Researcher: The starting design is a nanobody against the beta domain region of a Desulforamulus DNA polymerase.

Target: MDQLPVNITQALEAFCQELRLKLPDNIVEMRLFGSVAKGLAAPDSDIDVLIVLKNKNELAKEIILDTQVEINLKYNVFISIVLKSQNEFTYPIFRQSLFFRNLQEEGVRL

Nanobody: QVQLQESGGGLVQAGGSLRLSCAASGSTIRNYGTGWYRQAPGKEREFVAAILRSGRTVYADSVKGRFTISRDNAKNTVYLQMNSLKPEDTAVYYCAVQYAANPNSLYWGQGTQVTVSS

The two are predicted to dock like this:
């Protein structure tokens, strides 16, 4: 995990910091998952990030998308977002999914 | 699939100005974030400026206050206005676009040379 390429580390730090500033009372959790979280990153690997919001409204979605593109362009990385509301994240069917199991086993809290 | 053509590079004296253009075809530029990058001989490519789909702009510290990025949706073109040019701005300048909904697709132009003489 701590052996990530420097540009990926810088991109994640910037992304998380900007989103927390722009959505200060709406972010429940952010978590890295996928190949980067497992330490299997290739130079062109996606940076997979789960974002859980209290309120998944259109303004929040636009802020996240805008910030994602900003960071991807600035740091030459490929951040991909899975966006869930707090309600969706707590649904029993979601929490029984293979995705959720993998997130719990391999995800890195951001 | 979007294709990009940069233009407007050339030779200019220090203190001068140039306007670079990034004309898009095959897709509408307003649906993308667009960035300008540069690469000087023997150096890594570095970020210069971006205009996001929202219209918000971002600049590298080294060009802030001197360069302005803008978008003309009617002409399907993004511009980089470069003022107060310095010899250290000499580089090949590239534009690139990223789909807002598909971050895995970054498309590059061919590059245009900017040379700033003292």
């Amino acid at each position: 995990m701590d052996q990530l390429p420097v540009n990926i580390t810088q991109a994640l730090e910037a992304f998380c910091q900007e989103l927390r500033l722009k959505l200060p009372d709406n972010i429940v959790e952010m978590r890295l998952f996928g190949s980067v979280a497992k330490g299997l990153a290739a130079p062109d690997s996606d940076i997979d990030v789960l974002i859980v919001l209290k309120n998944k409204n259109e303004l929040a979605k636009e802020i996240i998308l805008d910030t994602q593109v900003e960071i991807n362009l600035k740091y030459n990385v490929f951040i991909s977002i899975v966006l869930k509301s707090q309600n969706e994240f707590t649904y029993p069917i979601f929490r029984q999914s293979l995705f959720f199991r993998n997130l719990q086993e391999e995800g890195v809290r951001l | 699939q979007v294709q990009l053509q940069e233009s407007g590079g050339g030779l200019v004296q220090a203190g001068g100005s140039l306007r670079l253009s990034c004309a898009a075809s095959g897709s509408t530029i307003r649906n993308y974030g667009t960035g300008w990058y540069r690469q000087a001989p023997g150096k890594e490519r570095e970020f210069v400026a971006a205009i996001l789909r929202s219209g918000r702009t971002v600049y590298a510290d080294s060009v802030k206050g001197r360069f302005t990025i803008s978008r003309d949706n009617a002409k399907n073109t993004v511009y980089l206005q470069m003022n107060s040019l310095k010899p250290e701005d000499t580089a090949v300048y590239y534009c690139a676009v990223q789909y807002a909904a598909n971050p895995n697709s970054l498309y590059w132009g061919q590059g245009t040379q900017v040379t700033v003489s003292s």

Numbering runs sequentially along each chain. How does it sit?

Modeller: Mostly along a target helix. The nanobody's framework residues Tyr37 and Phe47 meet the target's Leu73, while CDR2 faces the acidic Asp66 and Glu70. CDR3 reaches the target's Leu65, Asn72, Phe78, Ile79 and Asp46. All structures and outcomes here are computed, with effects on binding inferred from scoring the predicted complexes. Each mutant is compared with the template, the best design so far.

Researcher: What about Leu52 to Phe in CDR2, with Pro103 to Leu in CDR3?

Modeller: The mutant is inferior by the score. Leu52 lies against the target's Asp66, Val69 and Glu70, and Pro103 against its Ile79. The mutant has no reliable pose, so neither change can be singled out.

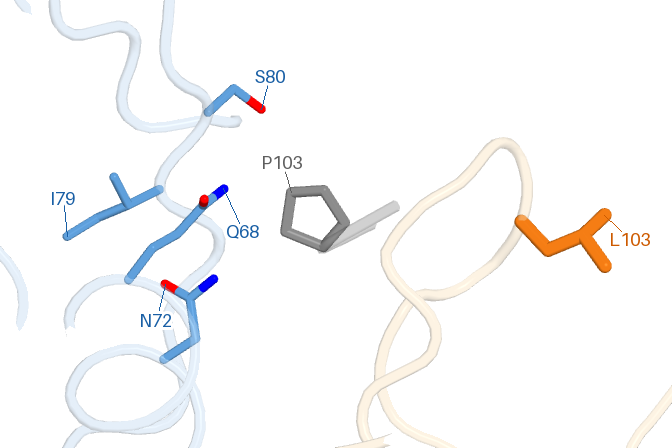
Pro103 to Leu, overlaid on the template's pose near the target's Gln68, Asn72, Ile79 and Ser80, with the old side chain gray, the new orange and target residues blue. Here and below, any dashes link polar atoms that lie close in one sampled model; the description keeps to bonds found in a majority of the models.

Researcher: And Gly33 to Asp in CDR1, with Ala100 to Val in CDR3?

Modeller: Predicted affinity falls. Gly33 grazes the target's Val69 and Leu73, and Ala100 rests on its Leu65. Either larger side chain might crowd these hydrophobic residues, but the mutant's placement is too uncertain to tell.

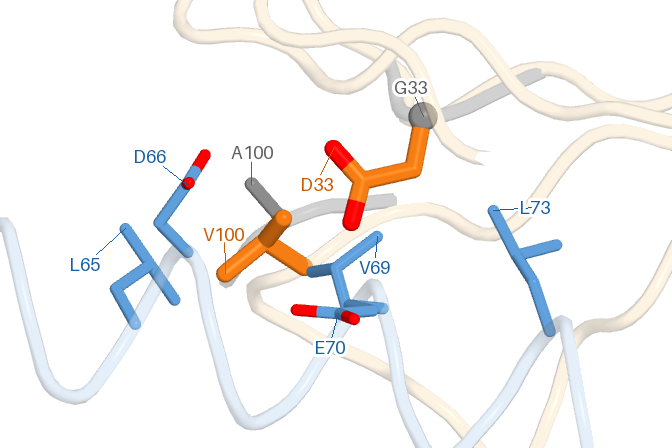
Gly33 to Asp and Ala100 to Val, overlaid on the template's pose near the target's Leu65, Val69 and Leu73.

Researcher: Leu52 to Val, together with Leu106 to Val in CDR3?

Modeller: This pair is superior by the score and becomes the template. Val52 keeps the target's Asp66 and Glu70 but releases Val69, and Val106 still touches its Phe78. The backbone of the nanobody's Ala100 gains a hydrogen bond to the target's Gln68. Shorter side chains may allow closer seating, though the credit cannot be divided.

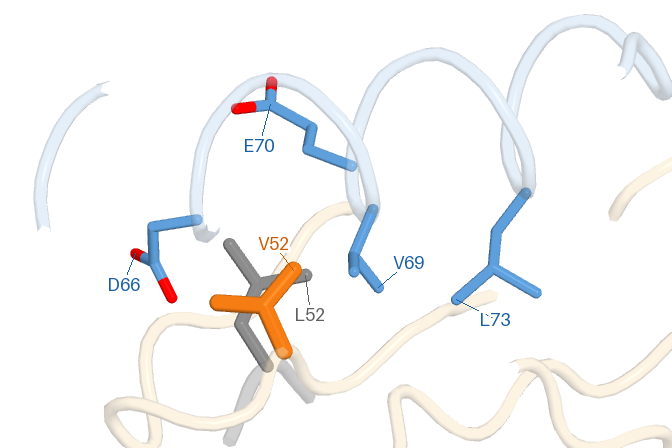
Leu52 to Val beside the target's Asp66, Val69, Glu70 and Leu73.

Researcher: What does Asn104 to Arg do in CDR3?

Modeller: Predicted affinity rises, and Arg104 is carried forward. Asn hydrogen-bonds to the target's Asp46, whereas Arg forms a salt bridge with it and also leans on Phe78. A long, positive side chain seems to suit this acidic loop, even though the nanobody's Arg56 loses its bridge to the target's Asp66.

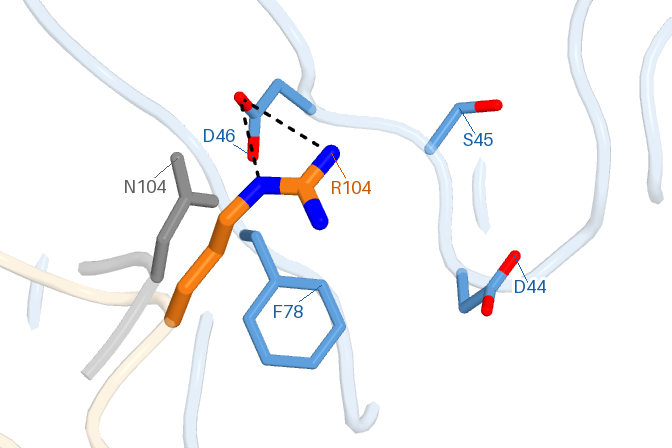
Asn104 to Arg near the target's Asp44, Ser45, Asp46 and Phe78.

Researcher: Ala50 to Ser in CDR2, plus Gln98 to Asn in CDR3?

Modeller: The score is about level, so the template stays. Ser50 touches the target's Leu73 as Ala does. The shorter Asn98 gives up Gln's hydrogen bond to the target's Asn72 and only brushes the helix, suggesting that bond is dispensable here.

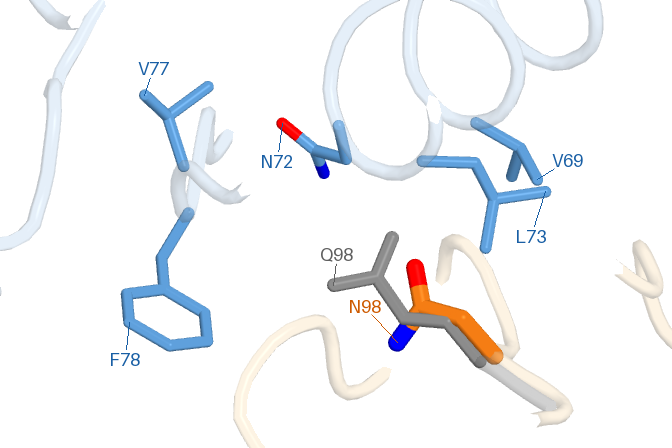
Gln98 to Asn near the target's Val69, Asn72 and Leu73.

Researcher: How about Ala96 to Leu, at the base of CDR3?

Modeller: Predicted affinity hardly moves, and Ala stays. Leu turns a glancing contact with the target's Leu73 into real packing, and the nanobody's Tyr37 adds hydrogen bonds to the target backbone at Lys74 and Asn76. Extra contacts evidently need not bring a gain.

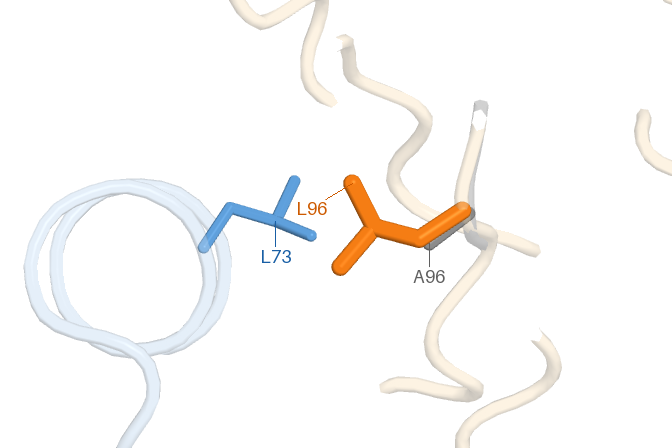
Ala96 to Leu beside the target's Leu73.

Researcher: Gly35 to Met in CDR1, with Arg56 to Gln in CDR2?

Modeller: The mutant is far inferior by the score. Gly35 just reaches the target's Leu73, and Arg56 forms a salt bridge with its Glu70. Added bulk or lost charge could be responsible, but no dependable pose emerges to distinguish them.

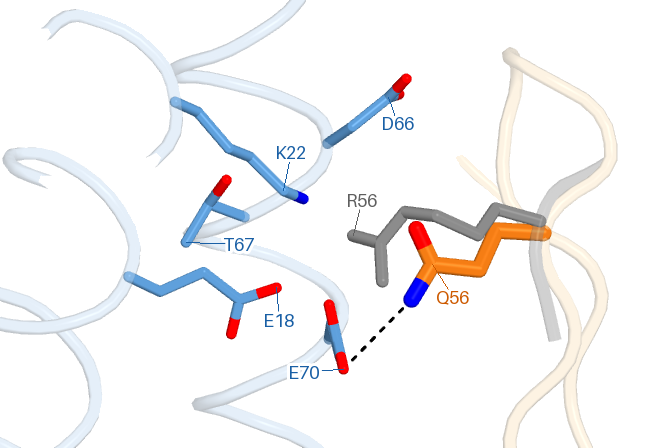
Arg56 to Gln near the target's Glu18, Lys22, Asp66 and Glu70.

Researcher: And Gly35 to Ala with Arg56 to Lys?

Modeller: Predicted affinity is essentially unchanged, so neither is kept. Ala35 settles against the target's Leu73. Lys56 preserves the bridge to the target's Glu70 and adds one to Glu18, while remaining near the like-charged Lys22. A small side chain at 35 and a positive one at 56 appear acceptable together.

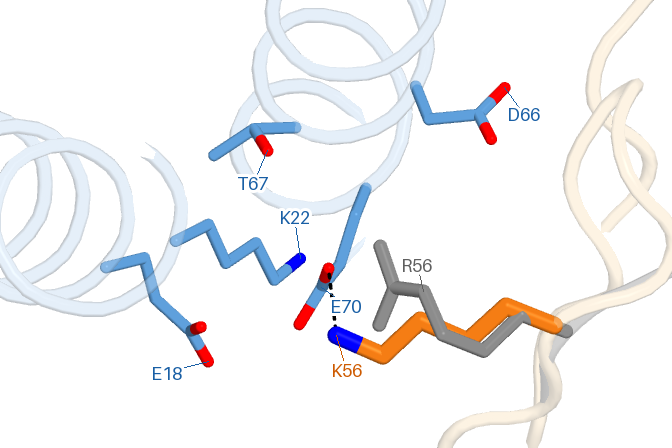
Arg56 to Lys near the target's Glu18, Lys22, Asp66 and Glu70.

Researcher: What about Val52 to Ile?

Modeller: By the score, Ile is inferior. It retains Val's contacts with the target's Asp66 and Glu70 and adds Val69, so the contacts do not explain the drop. Space against the helix may be tight, which would also fit the Leu and Phe results.

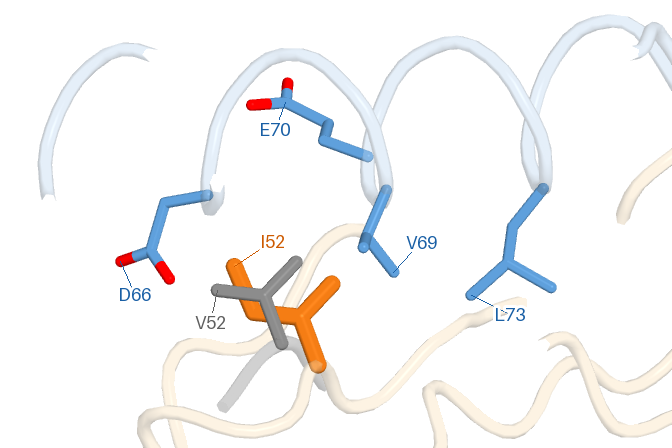
Val52 to Ile beside the target's Asp66, Val69, Glu70 and Leu73.

Researcher: Gly33 to Gln, combined with Ala100 to Leu?

Modeller: Predicted affinity falls sharply. In the template, Gly33 skims the target's Val69 and Leu73, while Ala100 meets its Leu65 and bonds to Gln68 through the backbone. The mutant cannot be placed with confidence, and crowding at either position is plausible.

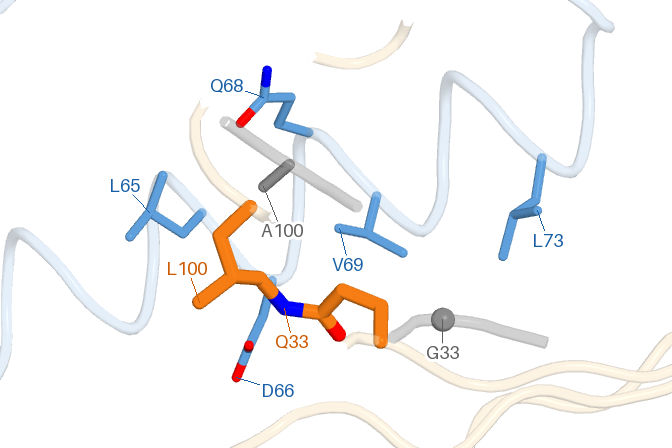
Gly33 to Gln and Ala100 to Leu near the target's Leu65, Gln68, Val69 and Leu73.

Researcher: Val58 to Phe in CDR2, with Pro103 to Phe?

Modeller: This mutant is much inferior by the score. Val58 sits against the target's Glu70, and Pro103 now against its Phe78. Either aromatic ring might be too large, but without a trustworthy pose that remains a guess.

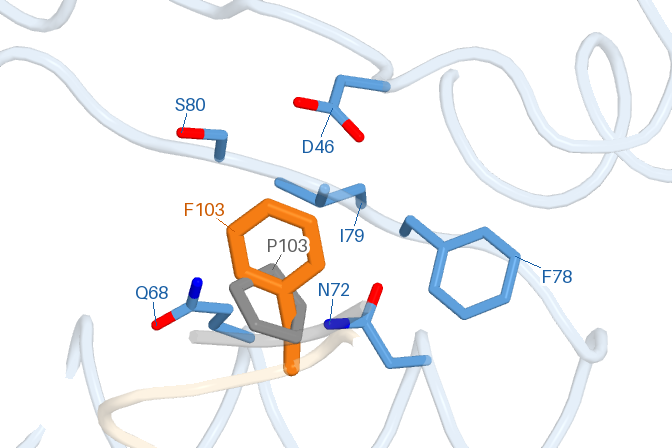
Pro103 to Phe near the target's Asn72, Phe78, Ile79 and Ser80.

Researcher: What happens with Arg104 to Lys?

Modeller: The two score about alike, and Arg stays. Lys loses the salt bridge to the target's Asp46, but hydrogen-bonds to the backbone of Asp44 and lies against Ser45 and Phe78. Length and positive charge probably matter more than that particular bridge.

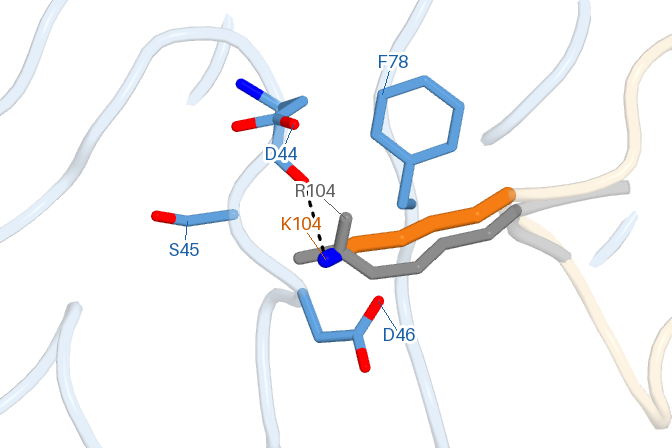
Arg104 to Lys near the target's Asp44, Ser45, Asp46 and Phe78.

Researcher: And Val58 to Thr?

Modeller: Predicted affinity rises, so Thr58 joins the template. Both residues touch the target's Glu70, and Thr offers a similar shape with a hydroxyl, which may suit a charged neighbour better. The nanobody's Val52 also regains the target's Val69, but it does so in mutants with level scores too, making that a weak explanation.

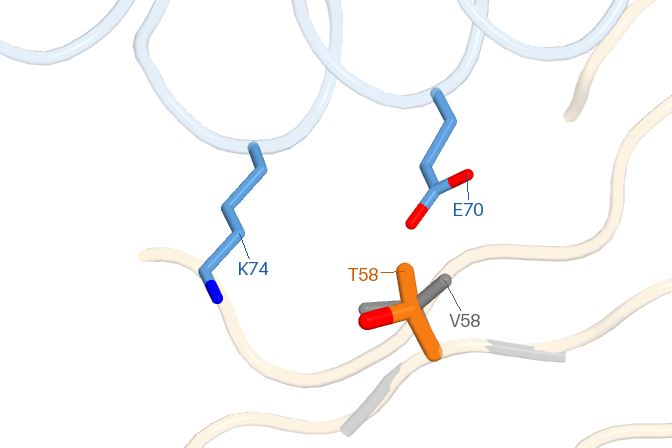
Val58 to Thr beside the target's Glu70 and Lys74.

Researcher: What about Gly33 to Ser?

Modeller: There is a large fall in predicted affinity. Ser presses on the target's Val69, which Gly only grazes. The nanobody's Gln98 shifts its packing from the target's Asn72 to Leu73, and Ala100 loses its backbone bond to the target's Gln68. Even a small side chain here seems to displace CDR3, consistent with the Asp and Gln mutants.

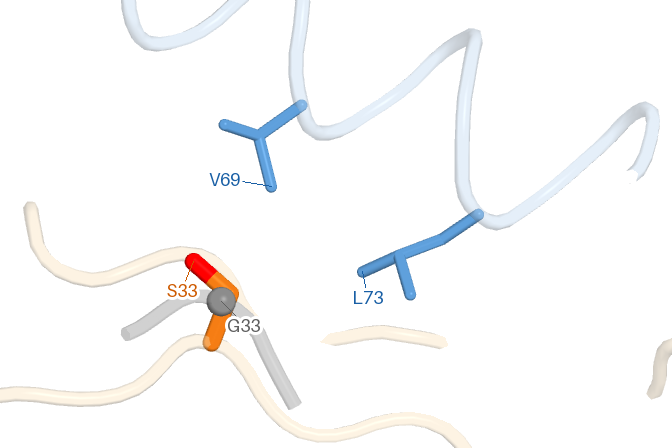
Gly33 to Ser beside the target's Val69 and Leu73.

Researcher: Pro103 to Lys?

Modeller: Lys is inferior by the score. It scarcely reaches the target's Phe78, where Pro sits snugly, and the nanobody's Ala100 comes away from the target's Leu65. Proline's rigid ring may hold CDR3 in shape, which would fit the Leu and Phe mutants as well.

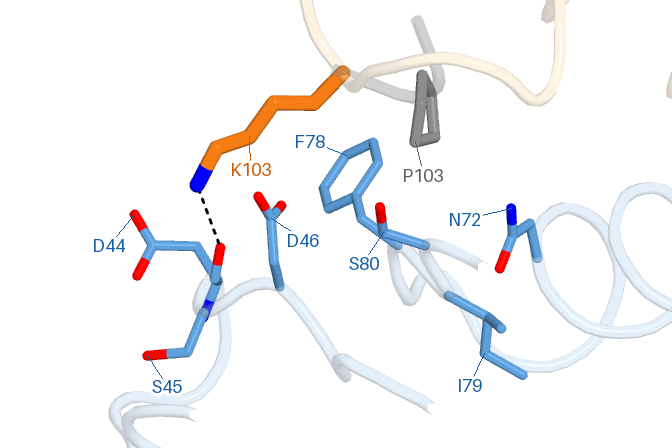
Pro103 to Lys near the target's Asp46, Asn72, Phe78 and Ile79.

Researcher: And Gln98 to Asp?

Modeller: Predicted affinity falls steeply. Asp loses Gln's hydrogen bond and packing with the target's Asn72 and lies against Leu73 instead. The similarly sized Asn also loses that bond without an overall penalty, albeit alongside another change, so the likelier cost is a negative charge against a hydrophobic patch.

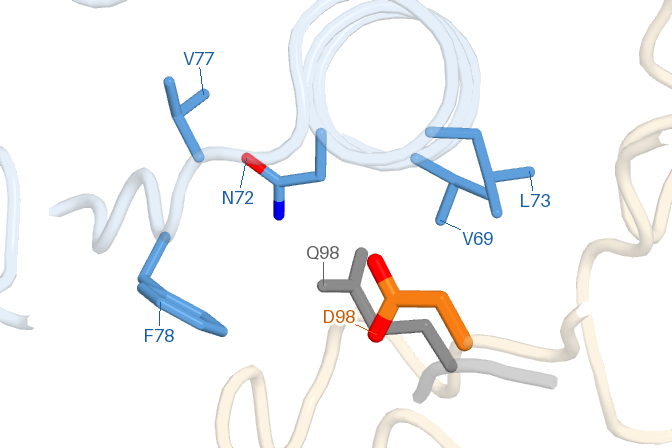
Gln98 to Asp near the target's Val69, Asn72 and Leu73.

Researcher: Which design is best overall?

Modeller: The one combining Leu52 to Val, Val58 to Thr, Asn104 to Arg and Leu106 to Val. It is far superior to the start by the score, with a moderately confident predicted interface.

Its sequence is: QVQLQESGGGLVQAGGSLRLSCAASGSTIRNYGTGWYRQAPGKEREFVAAIVRSGRTTYADSVKGRFTISRDNAKNTVYLQMNSLKPEDTAVYYCAVQYAANPRSVYWGQGTQVTVSS

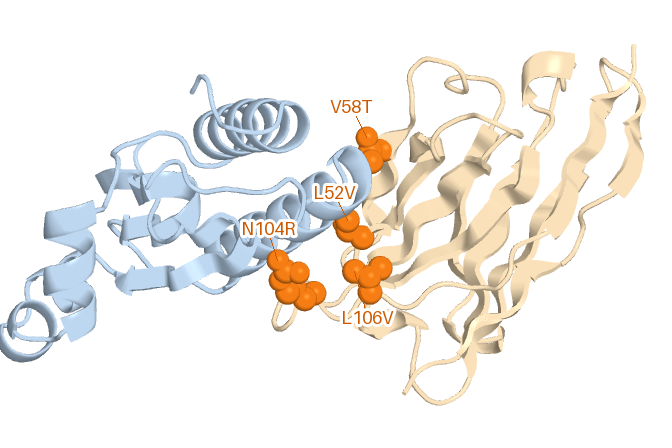
The whole final complex, with the target pale blue, the nanobody pale orange and the side chains that differ from the start as orange spheres.

Researcher: What does this target want from a binder?

Modeller: The predictions favor compact side chains along its helix. The nanobody's Tyr37, Phe47 and Ala50 gather around the target's Leu73, while Val52, Ser54 and Thr58 cover the stretch from Asp66 to Glu70. Position 52 does best with a small hydrophobic residue, and 58 with a small polar one. A positive residue at 56 is a reasonable choice, although Arg56 has no salt bridge in the final model.

In CDR3, the predictions favor a neutral amide at 98 facing the target's Asn72, Pro103 against its Phe78, and a long, positive residue at 104 for its acidic Asp44 to Asp46 loop. Ala100 holds the target's Leu65 and Gln68.

The clearest things to avoid are a side chain at 33, a negative charge at 98, replacing Pro103 and enlarging Val52. Bulk at 35, 58 or 100 is also suspect, though that evidence comes only from paired changes.